Substitutions in an antibody Fv against PemK

The target is the growth inhibitor PemK: MIRGEIWTVAGGVYTTKTRPAVIVQDGLFDATLSVVVAPMTSHLLDAPLMRIRIPAGEGGLSGLDRDSDVMVDKLTAVRRSNVLARVGRLTSEQLVEVERSLMAFLGLAR

The starting Fv, numbered sequentially along each chain: VH: EVQLVESGGGLVQPGGSLRLSCSASGFTFSDYAMHWVRQVPGKGLVWISFTNNSGLNTAYADSVRGRFIISRDNAKNTLYLEMNNLRGEDTAVYYCARKGLYIQDWGQGTLVTVSS VL: DIQLTQSPDSLAVSLGERATINCKSSQSLTDDDDDDTPLNWYQQRPGQPPRLLIHWTDNRASGVPDRFSGSGFGTDFTLTITSLQAEDVAIYYCQQSDFPSATFGQGTKLEIK

Every structure and outcome here is a computed prediction, not a laboratory measurement.

Does VH Y102N strengthen the binder's hold on PemK? No, predicted binding stays roughly where it was. In CDR-H3, Asn102 keeps the hydrogen bond that Tyr102 makes to target Asp65, which suggests the aromatic ring is dispensable. The template, meaning the best design so far, changes only when a mutant improves on it, so it remains the starting Fv.

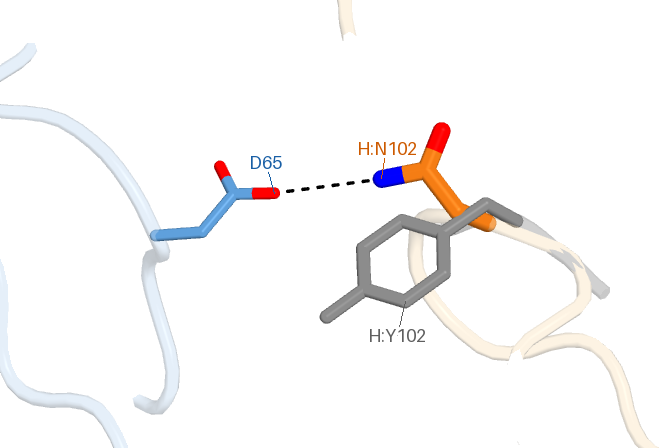
VH Y102N beside target Asp65, with the old side chain gray, the new one orange and the target blue. Dashes in these pictures mark polar contacts in a single prediction; the description keeps to bonds found in a majority of the models.

Does VH N57S sacrifice binding strength? No, predicted strength is preserved. Asn57 in CDR-H2 hydrogen-bonds to target Asn82 and to the backbone of target Ser81. The shorter serine gives up these bonds but still rests against Ser81, so the bonds appear to add little.

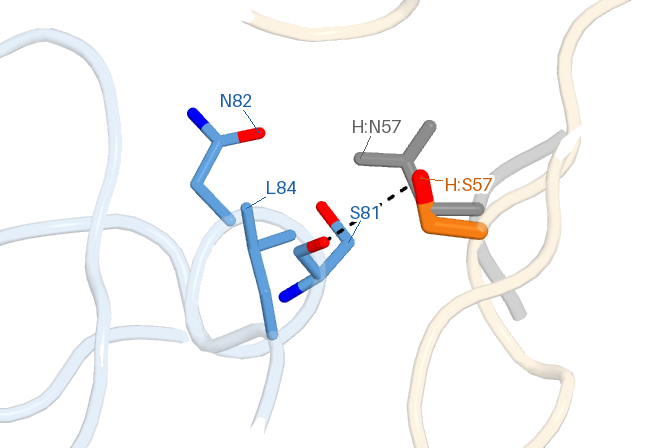
VH N57S with target Ser81, Asn82 and Leu84.

True or false: with VL W56Y, the binder no longer binds as well as the template? False; it is predicted to bind about as well. Trp56 in CDR-L2 lies against target Pro20 and bonds through its backbone to target Arg66, whereas tyrosine only grazes Arg66. The larger indole ring seems unnecessary.

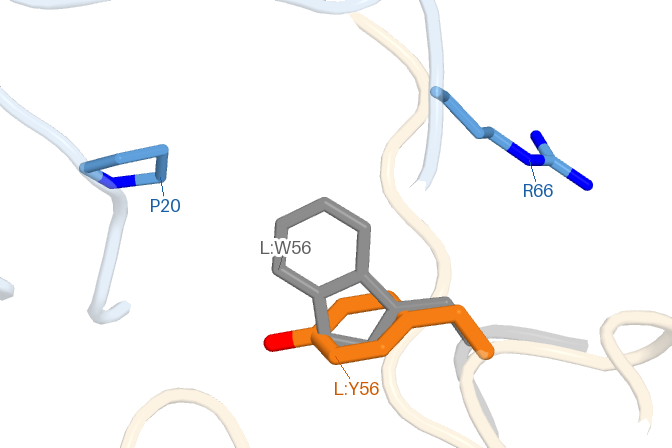
VL W56Y with target Pro20 and Arg66.

Does VH Y102S render the binder less effective? Yes, it is predicted to be far less effective. This mutant cannot be placed reliably on PemK, so its contacts are unknown. Tyrosine and asparagine both reach target Asp65 and serine may be too short, but that explanation is tentative.

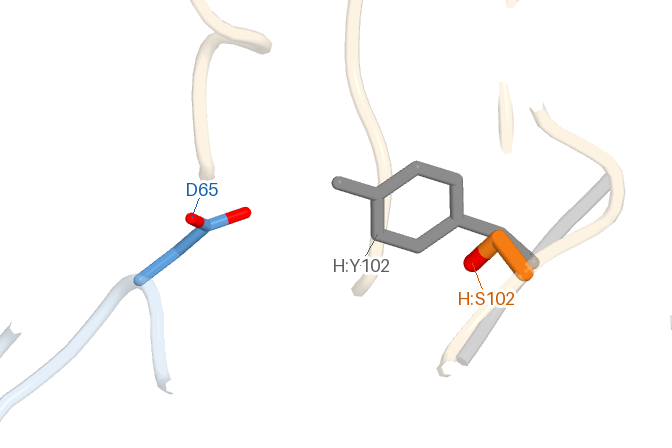
VH Y102S with target Asp65.

Can you tell whether VL S62G improves or worsens binding? Neither; the prediction is neutral. This CDR-L2 position makes no consistent contact with PemK as serine or as glycine, so removing the side chain takes nothing evident from the interface.

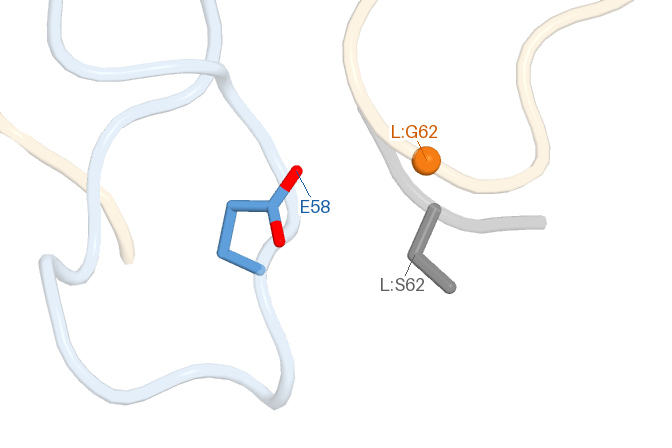
VL S62G with target Glu58.

What does VH G100A do to affinity for PemK? It raises the predicted affinity. Gly100 in CDR-H3 brushes target Thr8 and Ala85, and alanine adds only a light touch on target Arg86, while VH Phe50 loses its packing against target Leu84. These contacts hardly explain the gain; the methyl group may fill a small gap or steady the loop. This mutant becomes the template.

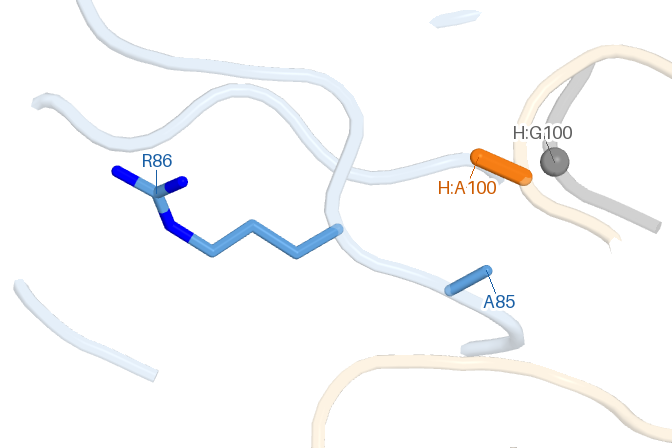
VH G100A with target Ala85 and Arg86.

Does VH L101Y strengthen the hold on PemK? No, predicted binding gets far weaker. Leu101 in CDR-H3 sits against target Thr8 and Val87. Tyrosine keeps Thr8 and reaches target Pro20 and Leu64, but leaves Val87. A rigid ring with a polar tip may fit this largely nonpolar patch poorly, even though it touches more of it.

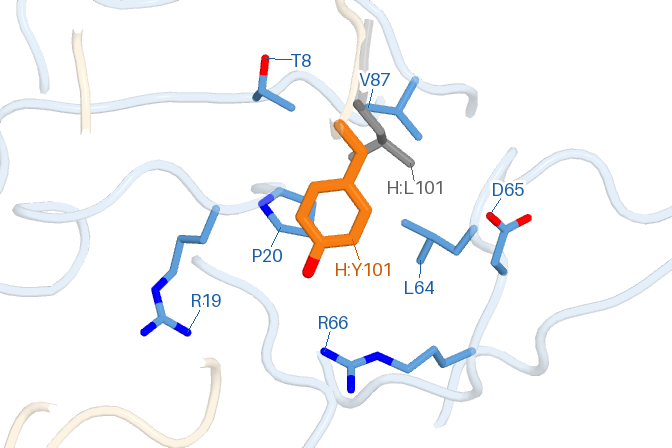
VH L101Y among target residues including Thr8, Pro20, Leu64 and Val87.

Does VL D31L sacrifice binding strength? No, the computed strength is preserved. In the template, Asp31 of CDR-L1 leans on target Lys17, and leucine does the same. Lysine has a long hydrocarbon stem, which may be why an uncharged neighbor serves equally well.

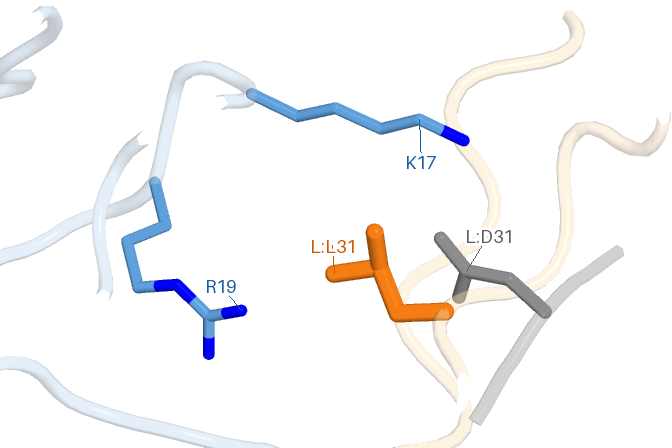
VL D31L with target Lys17 and Arg19.

True or false: with VH N53F, the binder falls short of the template? False; it is now predicted to bind better. Asn53 in CDR-H2 contacts target Trp7 and Leu84 and shares a backbone-to-backbone hydrogen bond with Leu84. Phenylalanine keeps all of this and adds target Val83. Its ring probably suits these hydrophobic neighbors better than a polar amide does. The template now carries VH N53F/G100A.

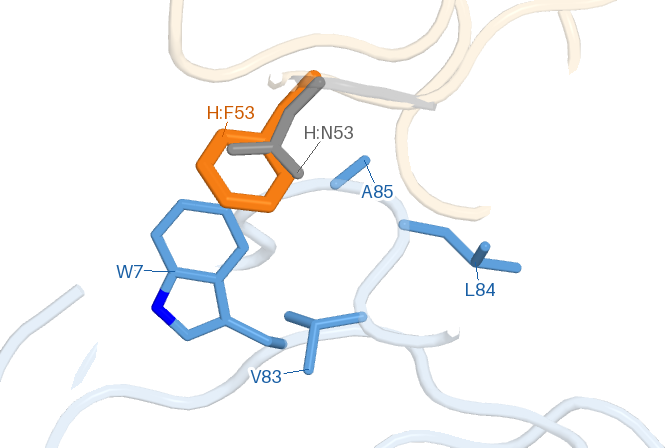
VH N53F with target Trp7, Val83, Leu84 and Ala85.

Does VL F99E make the binder less effective? No, it is modelled as about equally effective. Phe99 in CDR-L3 packs against target Ala10 and Leu84, while glutamate merely skims target Thr18. Next door, however, the backbone of VL Asp98 gains hydrogen bonding to Thr18, which may offset the lost packing.

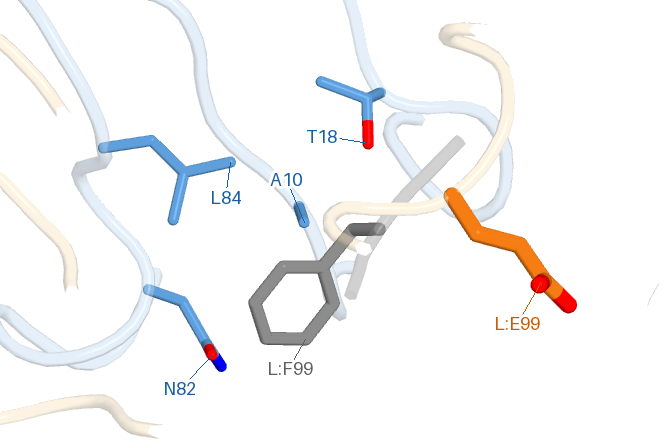
VL F99E with target Ala10, Thr18, Asn82 and Leu84.

Does VH N52D improve or worsen binding? It greatly worsens predicted binding. Asn52 in CDR-H2 hydrogen-bonds to the backbone of target Ser81 and Val83. Aspartate keeps the packing on target Leu84 but loses those bonds, and VH Asn57 loses its bond to target Asn82. The likely reason is that an amide can donate hydrogen bonds to backbone carbonyls, whereas a carboxylate of the same shape cannot. New contacts from CDR-H3 do not make up the loss.

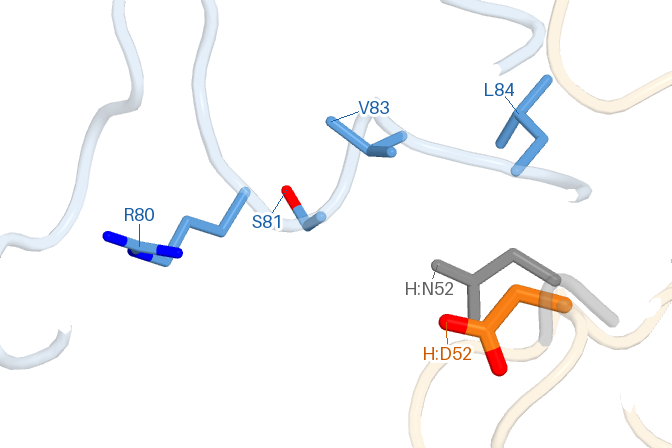
VH N52D with target Arg80, Ser81, Val83 and Leu84.

What does VH L56D do to affinity? Nothing meaningful; predicted affinity holds steady. Leucine and aspartate at this CDR-H2 position both rest on target Ser81. Since such different side chains fare alike, the spot is probably exposed enough for a charge to stay hydrated.

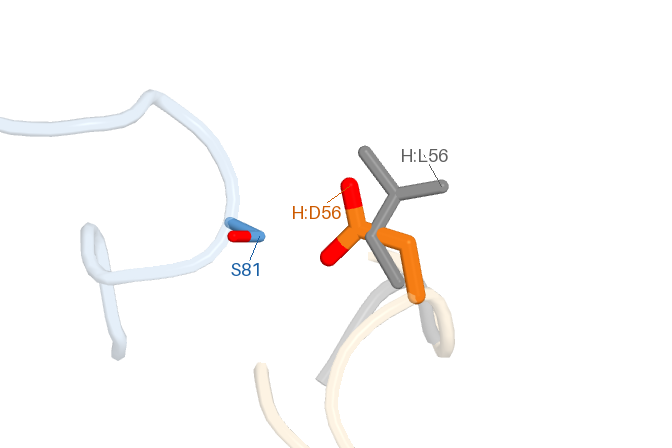
VH L56D with target Ser81.

Does VH L101S tighten the binder's grip? No, the modelled grip gets much weaker. Leu101 packs against target Val87, but serine makes only glancing contact with it and with target Thr8. VL His55 also loses its hydrogen bond to target Asp65, although VH Tyr102 gains one. Together with the tyrosine mutant, this suggests that the position needs a nonpolar side chain shaped to meet Val87.

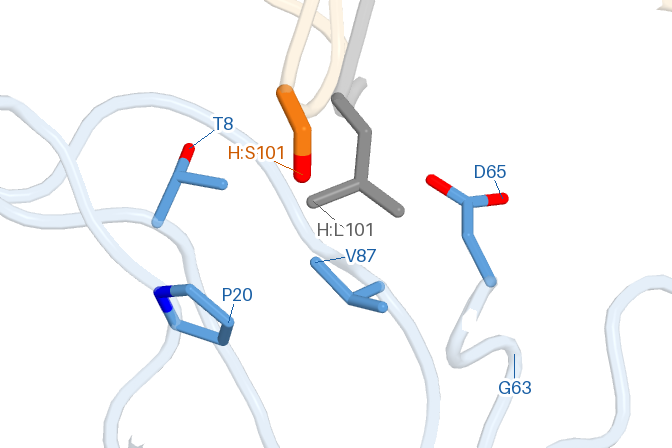
VH L101S with target residues including Thr8, Asp65 and Val87.

Does VL S62F cost any binding strength? No, strength is expected to be preserved. Phenylalanine, like serine and glycine here, finds no lasting contact with PemK. The position seems to lie outside the working interface, where size matters little.

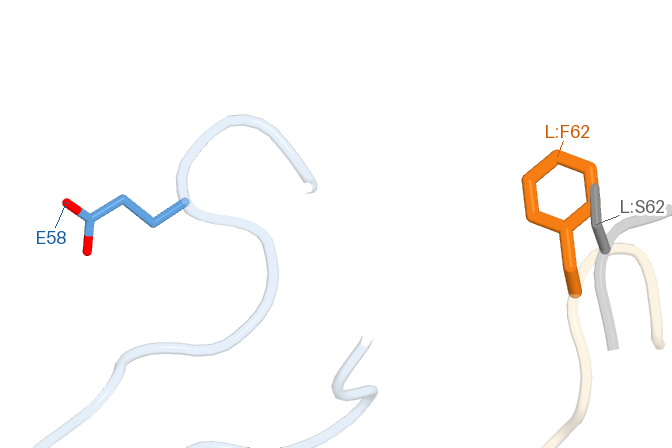
VL S62F with target Glu58.

True or false: with VL D31Q, the binder no longer matches the template? False; predicted binding is about as good. Asp31 only brushes target Lys17 in this template, whereas glutamine packs against it and hydrogen-bonds to target Arg19. The added contacts bring no clear benefit, perhaps because these surface groups are already well served by water.

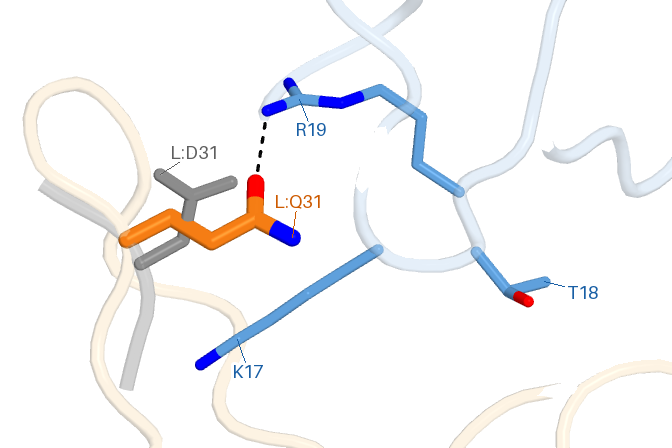
VL D31Q with target Lys17, Thr18 and Arg19.

Does VH A100I render the binder less effective? Yes, it is predicted to be less effective. Isoleucine trades alanine's light contacts with target Thr8, Ala85 and Arg86 for packing on target Val87, and the salt bridge from VL Asp58 to target Arg66 disappears. With alanine ahead of both glycine and isoleucine, there seems to be room for a methyl group but not for a bulky branched chain.

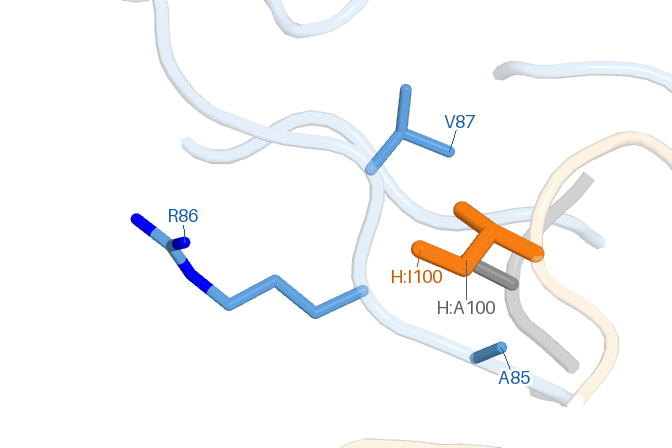
VH A100I with target Ala85, Arg86 and Val87.

Can you tell whether VH A33E helps or harms binding? It improves predicted binding. Ala33 in CDR-H1 scarcely reaches target Leu84 and Ala85, while glutamate packs against Leu84. No salt bridge appears, so the gain may come from the longer carbon stem more than from the charge. This substitution joins the template.

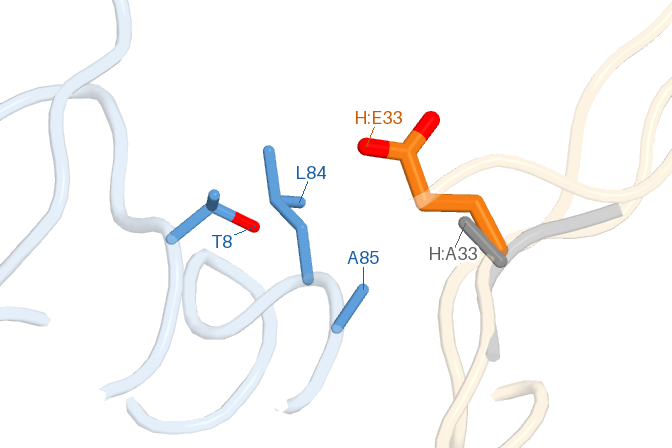
VH A33E with target Thr8, Leu84 and Ala85.

What does VL D34N do to affinity? Very little; the computed affinity holds steady. Asp34 in CDR-L1 forms a salt bridge with target Arg19, whereas asparagine hydrogen-bonds to target Thr41 and lies against target His43. VL Asp31 takes over the bridge to Arg19, which suggests that the acidic residues of this loop can cover for one another.

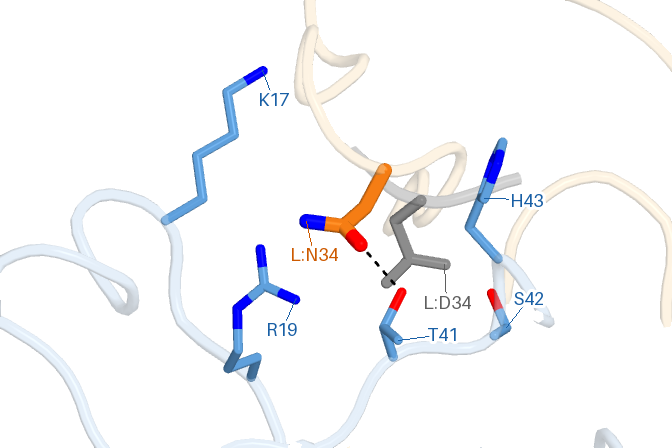
VL D34N with target residues including Arg19, Thr41 and His43.

The best design overall carries VH A33E/N53F/G100A with VL unchanged, and is predicted to bind far better than the starting Fv: VH: EVQLVESGGGLVQPGGSLRLSCSASGFTFSDYEMHWVRQVPGKGLVWISFTNFSGLNTAYADSVRGRFIISRDNAKNTLYLEMNNLRGEDTAVYYCARKALYIQDWGQGTLVTVSS VL: DIQLTQSPDSLAVSLGERATINCKSSQSLTDDDDDDTPLNWYQQRPGQPPRLLIHWTDNRASGVPDRFSGSGFGTDFTLTITSLQAEDVAIYYCQQSDFPSATFGQGTKLEIK

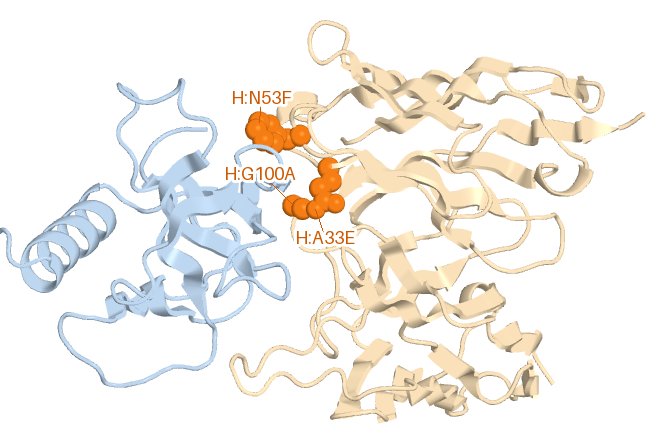
The final complex, with PemK pale blue, the binder pale orange and the VH A33E/N53F/G100A side chains as orange spheres.

The predictions favor a binder whose VH fits closely along PemK from Ser81 to Val87. VH position 52 needs a hydrogen-bond donor such as asparagine for the target backbone. Phenylalanine at VH 53 suits target Trp7, Val83 and Leu84, and glutamate at VH 33 reaches Leu84 better than alanine does. In CDR-H3, the favored choices are a small alanine at 100, leucine at 101 against target Val87, and either tyrosine or asparagine at 102.

VL supplies a mostly polar flank, with aspartates pairing with target Lys17, Arg19 and Arg66, and VL His55 bonding to target Asp65. Every VL substitution tried is about neutral in the predictions, as are those at VH 56 and 57, though each is tested singly. The changes to avoid all lie in VH: a carboxylate at 52, a bulky branched side chain at 100, tyrosine or serine at 101, and serine at 102.